Client: A phenylalanine on one of the target's strands touches two helices of my minibinder. The target is a DUF4440 domain-containing protein from Gammaproteobacteria.

Its sequence is: MSELTDFHLFWGTAMTVAEKKSASMEGESAEDFARKLYEEYVAQGAPKNKKKWLTERLDNEYLCMKDKPVWVGEPAWLYHQGHPMVFLHQFLVLPTAQHIKEEISLGETVYVFGSKHLVKRPTGDIWTDIYRMAVQTYEGETTTEIFK

My 64-residue starting design is: MSSEELSEILKRKLEKLDPKTRKIIISQYEELKSDHPEWSEEQALRIFFAAFDVLVEIIERRQQ

Predicted complex (target, then binder):
């Protein structure tokens, strides 16, 4: 009872910390990561200040190839096998010129993420074979897809 | 799959698109490369190949 409650309180704090880093920690694969973090936290003696511990632990966990994502809606950071992916690029897909006058607000944004289990290059860590995408409508509605 | 094979597959996919969609898709690829001058051609192609079908679906859905 108390351990399950303690994990969920910890996860809630972790979500808040992730949001400050322009990321998120929701969904099945993110829950796996949260449980890993909780195990580490407990193994280190469950330090009194959870927020400070998490802020420091998540430093450099949400990596970007160039810029942080600019979210239309709520942050929707993607995970692969319980690990945060690297943010690579976002596409703003606008309607044709026919739509620009009346429907500029109907653009959708595609956020591309890659797995960080990749060969290290002079320009930093990169990924090879696993890409996932999140798509946000102009209203902030999110869908996700996994492509190889 | 080599970057040459990816390029050939992308060429064939582009040829199947109507001209308006193709123009938009090509501009997206050019912006990707402009935003990431540090990426190799292969890296850019692999990322664009991964996103291609999603981009086309969005563009085609919004045209009608």
């Amino acid at each position: 009872m108390s351990e399950l409650t303690d994990f969920h309180l910890f996860w809630g704090t972790a979500m808040t910390v992730a949001e400050k880093k322009s990321a998120s920690m929701e969904g099945e694969s993110a829950e796996d990561f949260a449980r890993k973090l909780y195990e580490e936290y407990v193994a280190q003696g469950a330090p009194k200040n959870k927020k400070k511990w998490l802020t420091e632990r998540l430093d450099n966990e949400y990596l970007c190839m160039k810029d942080k994502p600019v979210w239309v809606g709520e942050p929707a950071w993607l995970y692969h096998q319980g690990h945060p992916m690297v943010f690579l690029h976002q596409f703003l897909v606008l309607p044709t010129a026919q739509h620009i006058k009346e429907e500029i607000s109907l653009g959708e944004t595609v956020y591309v993420f890659g797995s960080k289990h990749l060969v290290k290059r002079p320009t930093g860590d990169i990924w090879t074979d696993i890409y996932r995408m999140a798509v946000q409508t102009y209203e902030g509605e999110t869908t996700t897809e996994i492509f190889k | 799959m080599s970057s040459e094979e990816l390029s050939e597959i992308l060429k064939r996919k582009l040829e199947k698109l109507d001209p308006k969609t193709r123009k938009i898709i090509i501009s997206q690829y050019e912006e990707l490369k402009s935003d990431h001058p540090e990426w190799s051609e292969e890296q850019a192609l692999r990322i664009f190949f991964a996103a291609f079908d999603v981009l086309v679906e969005i563009i085609e859905r919004r045209q009608q």

Consultant: That is the target's Phe91. Binder helix 2 meets it and nearby His89, while helix 3 lies across it and the target's Leu88, Val93, Val110 and Val112. The binder loop between those helices reaches the target's Met65 and Lys66. All structures and binding outcomes here are computed rather than measured, and may be mistaken.

Client: In the first round, what is the expected outcome of I47Y with I58Y, relative to the start?

Consultant: Binding is likely much impaired. Both isoleucines sit on binder helix 3, Ile47 against the target's Leu88 and Val112, and Ile58 against its Val93, Glu108 and Val135. The variant cannot be placed reliably on the target. Tyrosine may be too bulky for these mostly hydrophobic spots, but neither swap can be blamed alone. The start remains the current lead.

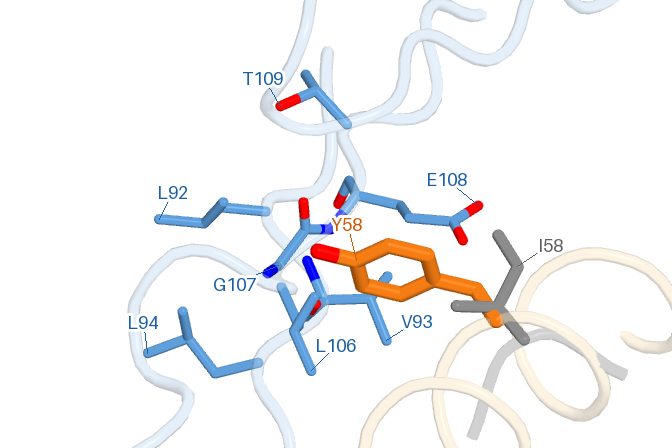
I58Y laid onto the earlier pose near the target's Val93 and Glu108, with the old side chain gray, the new one orange and target residues blue. Only one of the repeated predictions is pictured each time, with dashes for its possible hydrogen bonds; some don't hold up in repeat predictions, and the text doesn't count them.

Client: What would you expect R46F to do to binding strength?

Consultant: Probably weaken it. Arg46, on binder helix 3, rests against the target's Tyr131, which phenylalanine only grazes. The target's Phe147 also trades binder Val54 for Phe49 and Ala50. A long, flexible side chain may reach that tyrosine better than a rigid ring.

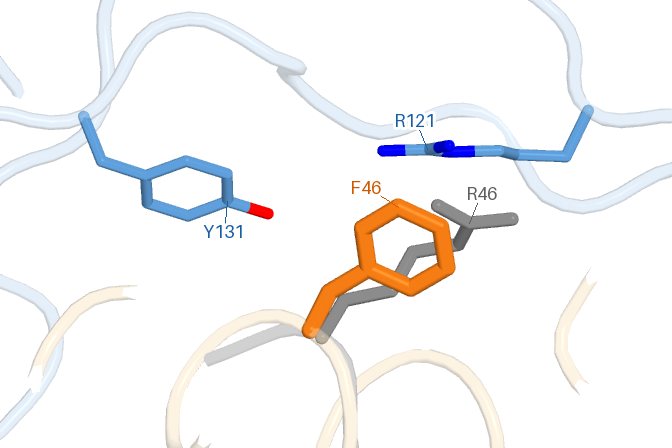
R46F with the target's Arg121 and Tyr131.

Client: Does L32H with D35P bind more tightly or more loosely than the current lead?

Consultant: More loosely, by prediction. On binder helix 2, His32 keeps leucine's contacts with the target's His89 and Phe91 and adds a hydrogen bond to His89. Binder Pro35 keeps the backbone bond to the target's Lys66 but loses aspartate's contact with His89, and binder Gln28 leaves Phe91. Proline could strain the helix, though this round cannot separate the swaps.

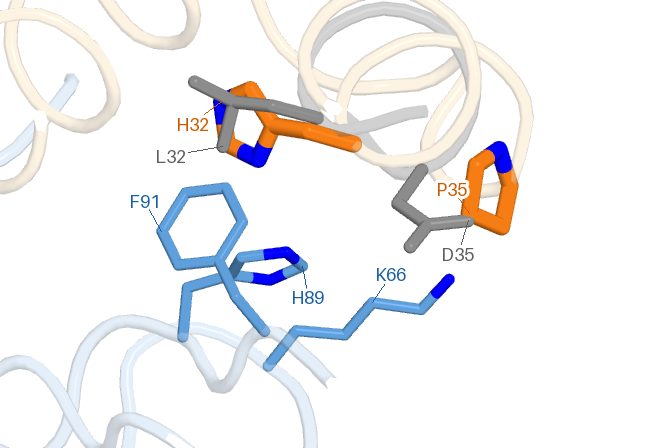
L32H and D35P with the target's Lys66, His89 and Phe91.

Client: Would A50L with A51I hurt the binder's grip?

Consultant: Yes, predicted binding weakens sharply. On binder helix 3, Ala50 lies against the target's Tyr131 and Ala51 against its Phe91. With the larger side chains, no dependable bound arrangement emerges. I infer that at least one position must stay small for the helix to sit close.

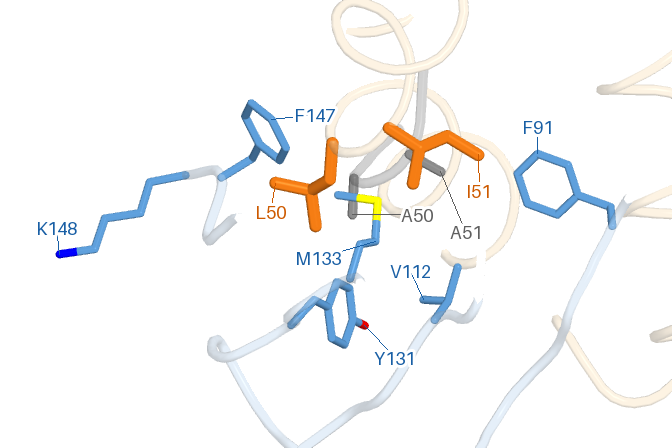
A50L and A51I near the target's Phe91, Tyr131 and Phe147.

Client: How would binding shift with R61E?

Consultant: It would probably not shift. Arg61, late in binder helix 3, forms a salt bridge with the target's Glu108, whereas glutamate finds no lasting partner. The bridge seems to contribute little, as often happens where water competes for the charges. The current lead keeps arginine.

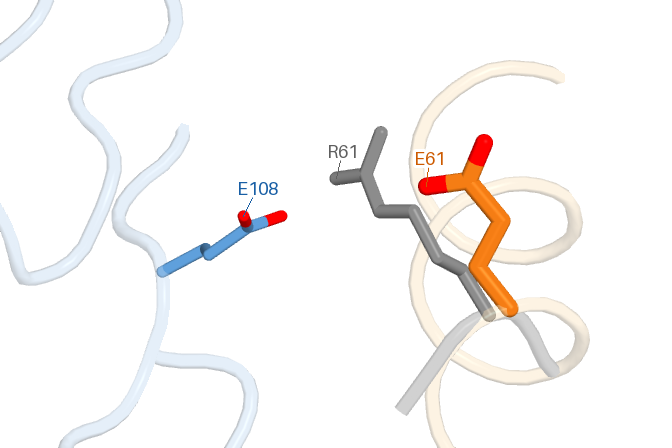
R61E with the target's Glu108.

Client: Does binding rise after Q28Y with L32K?

Consultant: No, it is predicted to fall steeply. On binder helix 2, Gln28 touches the target's Phe91 and hydrogen-bonds to its Leu92 backbone, while Leu32 covers its His89 and Phe91. The variant has no trustworthy placement. Losing the amide's bond, putting a charge against a hydrophobic ring, or both could be responsible.

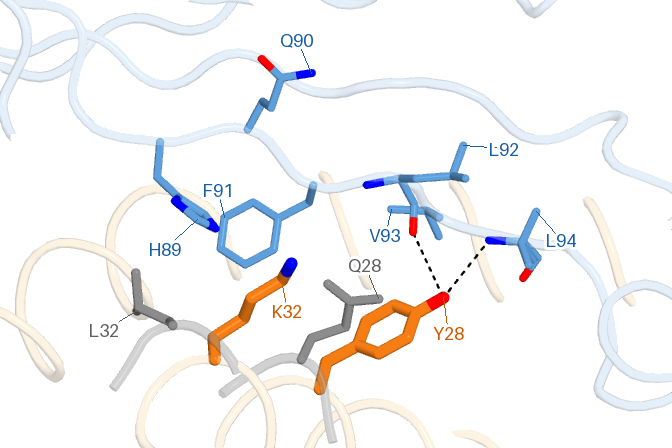
Q28Y and L32K near the target's His89, Phe91 and Leu92.

Client: What is the expected outcome of W39Y?

Consultant: Binding is likely improved, and this becomes the current lead. In the binder loop, Trp39 touches the target's Met65 and Leu88. Tyrosine keeps the Met65 contact, reaches the target's Trp127 and hydrogen-bonds to the Leu88 backbone, as binder His36 now does too. A smaller ring bearing a hydroxyl may let the loop combine packing with hydrogen bonding.

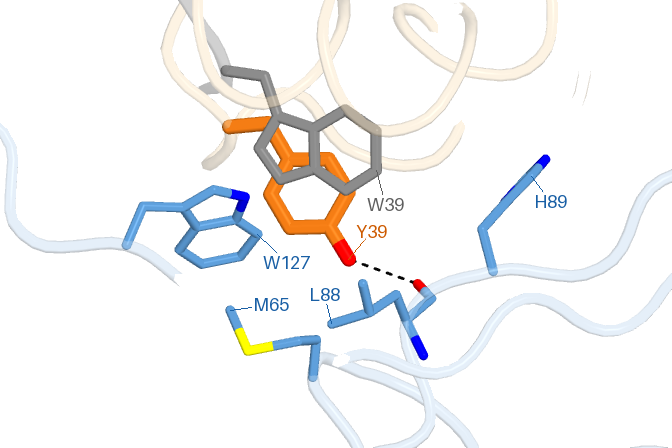
W39Y with the target's Met65, Leu88, His89 and Trp127.

Client: With that carried forward, what would E42N do to binding?

Consultant: Probably weaken it. Glu42, early in binder helix 3, hydrogen-bonds to the target's Thr123, although it lies near the similarly charged Asp125. Asparagine holds no steady contact. Binder Tyr39 and Gln43 also lose the target's Trp127, and binder Arg46 loses the target's Arg121. These losses apparently outweigh any relief from repulsion.

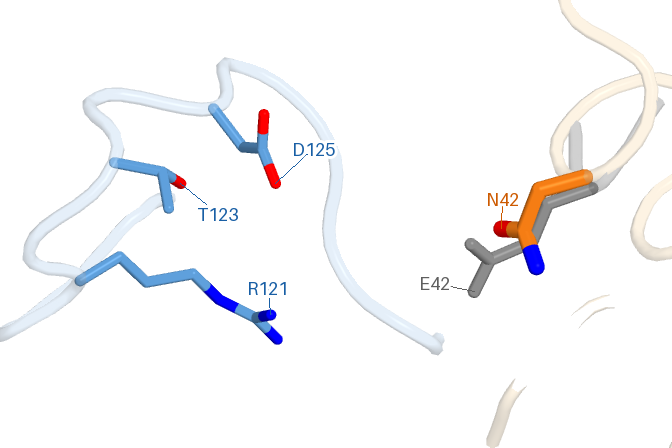
E42N with the target's Arg121, Thr123 and Asp125.

Client: Is E42Q tighter or looser than the current lead?

Consultant: Looser, as modelled. Glutamine matches glutamate's length, yet gives up the bond to the target's Thr123 and merely brushes its Asp125. Binder Arg46 moves from the target's Arg121 to its Tyr131. Since both amides fare worse, the carboxylate itself probably matters, perhaps because the positive Arg121 is nearby.

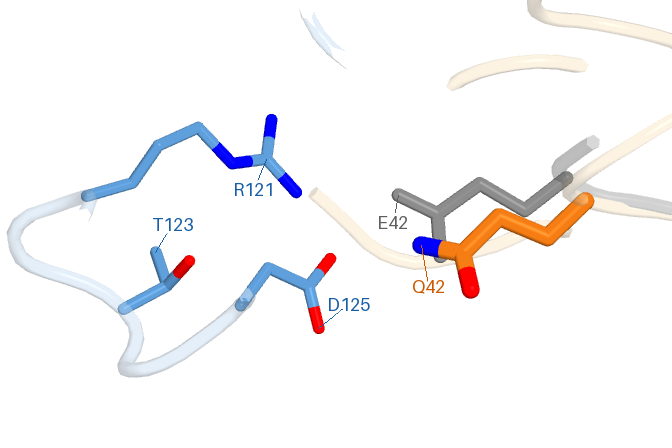
E42Q with the target's Arg121, Thr123 and Asp125.

Client: Would L55F with I58E hurt the grip?

Consultant: Yes, binding is expected to weaken greatly. On binder helix 3, Leu55 meets the target's Phe91 and Val110, and Ile58 its Val93 and Glu108. No convincing complex emerges after the swaps. Phenylalanine might crowd the site, and glutamate might repel Glu108, but their separate effects are unknown.

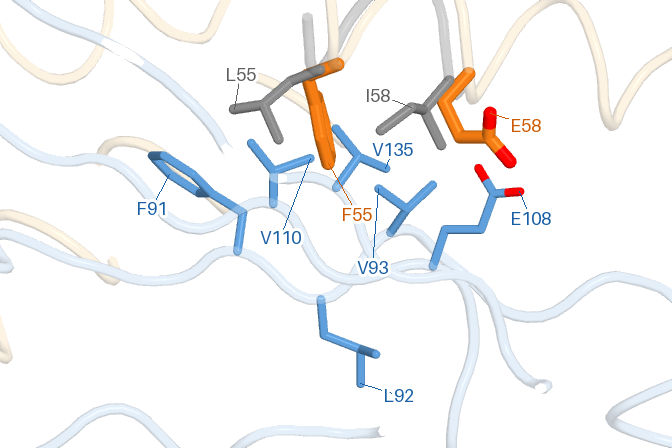
L55F and I58E near the target's Phe91, Val93, Glu108 and Val110.

Client: How would binding shift with L32H alone?

Consultant: It would likely weaken a great deal. Binder His32 again touches the target's His89 and Phe91, adding a hydrogen bond to His89. However, binder Gln28 loses Phe91, and binder His36 loses its bond to the target's Leu88 backbone. The new hydrogen bond seems poor compensation for unsettling those neighbours.

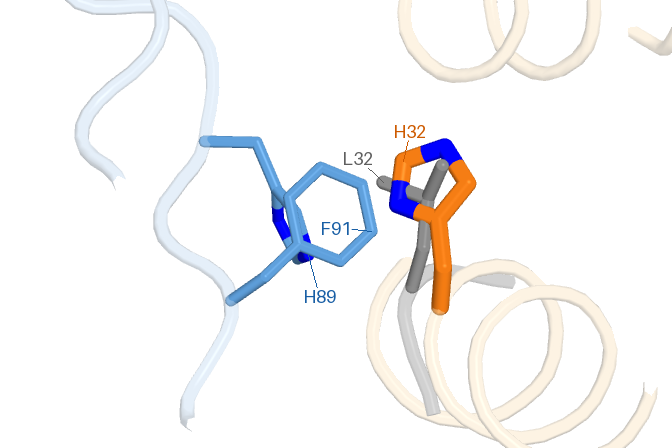
L32H with the target's His89 and Phe91.

Client: Does binding rise after E38Y with R62Q?

Consultant: Yes, it is predicted to rise, and both swaps join W39Y in the current lead. In the binder loop, Glu38 only skims the target's Met65 and Lys66, whereas tyrosine lies against Met65 and hydrogen-bonds to its backbone. On binder helix 3, Arg62 engages the target's His99, Leu106 and Gly107 and forms a salt bridge with its Glu108. Glutamine exchanges all that for contact with the target's Pro95. Aromatic rings pair well with methionine, which offers a plausible explanation, but neither swap is tested alone.

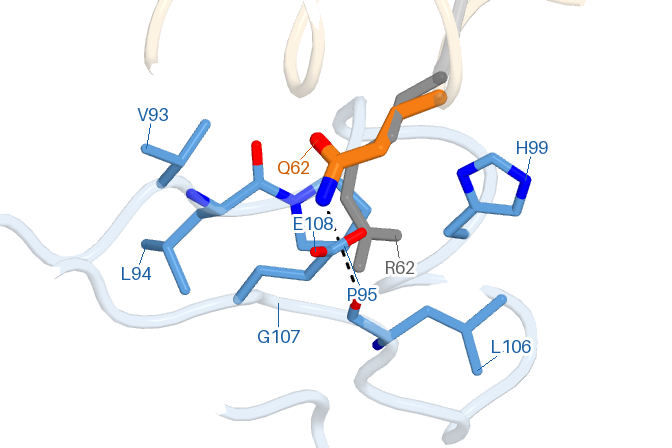
R62Q with the target's Pro95, His99, Leu106 and Glu108.

Client: What is the expected outcome of L32F with D35E?

Consultant: Binding is likely much impaired. Binder Phe32 still touches the target's His89 and Phe91, while binder Glu35 keeps the backbone bond to the target's Lys66 but leaves His89. Nearby, binder Gln28 loses Phe91, and binder His36 and Tyr38 lose their bonds to the target's backbone. Added bulk on helix 2 may displace the loop.

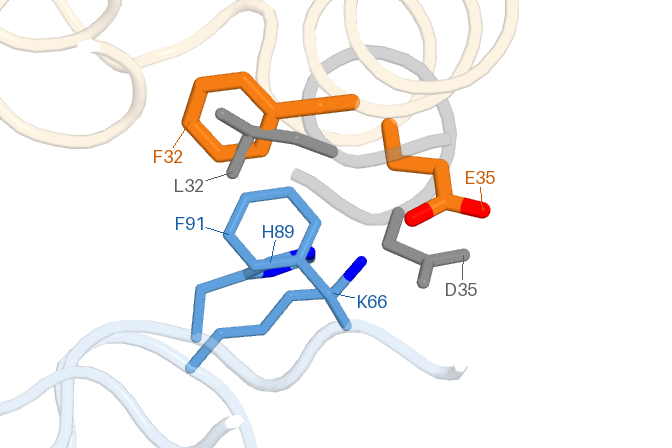
L32F and D35E with the target's Lys66, His89 and Phe91.

Client: What would L32F do by itself?

Consultant: Probably weaken binding severely, even without D35E. The ring retains leucine's partners, the target's His89 and Phe91, but binder Gln28 leaves Phe91, binder Asp35 leaves His89, and binder His36 loses its bond to the target's Leu88. Together with the histidine result, this suggests that rings fit poorly here, polar or not.

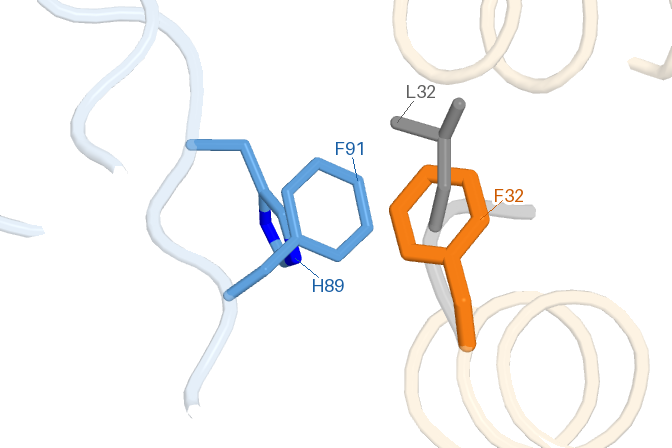
L32F with the target's His89 and Phe91.

Client: Does K20E bind more tightly or more loosely?

Consultant: Neither; it is predicted to bind about as well. Lys20, on binder helix 2, hardly reaches the target's Thr96, and glutamate makes no persistent contact. The position seems too peripheral for its charge to matter, and the current lead is unchanged.

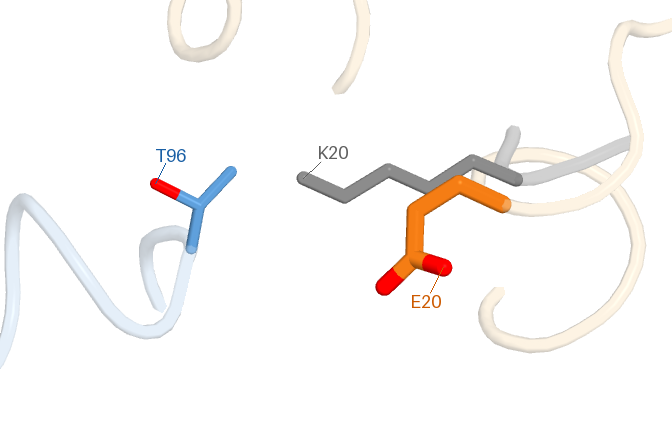
K20E with the target's Thr96.

Client: Would K20E with L32F hurt the grip?

Consultant: Yes, modelled binding is far weaker. Binder Glu20 again has no steady partner, and Phe32 keeps the target's His89 and Phe91. Binder Asp35, Tyr39 and Glu42 lose their packing against the target's His89, Trp127 and Arg121, respectively. The single-swap rounds point to L32F as the cause, although the contacts lost vary, so no one contact explains the damage.

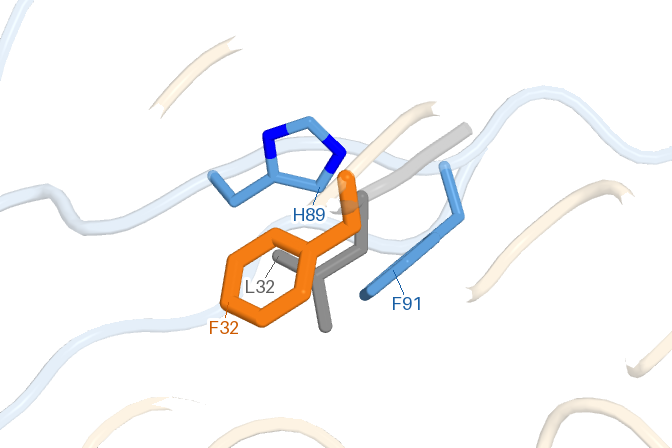
L32F with the target's His89 and Phe91.

Client: Which design is best overall?

Consultant: The one carrying E38Y, W39Y and R62Q. It is predicted to bind far better than the start, with a confidently modelled interface.

Its sequence is: MSSEELSEILKRKLEKLDPKTRKIIISQYEELKSDHPYYSEEQALRIFFAAFDVLVEIIERQQQ

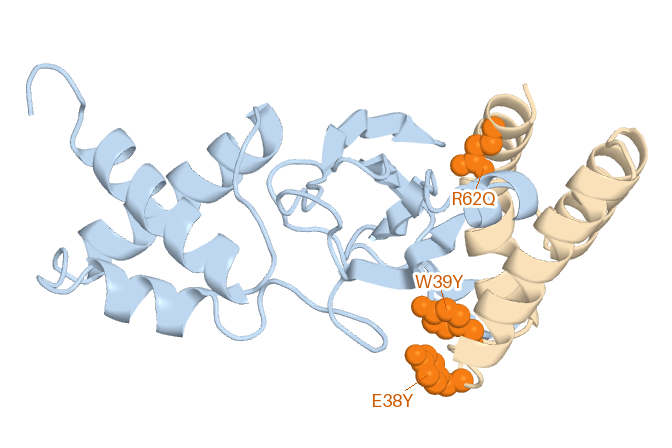
The whole final complex, with the target pale blue, the binder pale orange and side chains that differ from the start as orange spheres.

Client: What does this target want from a binder?

Consultant: The predictions favor a compact hydrophobic face on binder helix 3, with Ile47, Ala50, Ala51, Val54, Leu55 and Ile58 against the target's strands. On binder helix 2, they favor leucine at 32 against the target's His89 and Phe91, beside a Gln28 that bonds to the target's backbone.

In the binder loop, they favor tyrosines that both pack against the target's Met65 and hydrogen-bond to its main chain. That evidence is direct for Tyr39, while Tyr38 shares its result with Gln62. Binder position 42 does best as glutamate, which in the best design bonds to the target's Thr123 and forms a salt bridge with its Arg121. Charge at binder positions 20 and 61 appears to matter little.

The predictions argue against rings at binder position 32, phenylalanine at 46 and neutral amides at 42. They also disfavor adding bulk or charge to the hydrophobic face of helix 3, though that warning rests on paired swaps.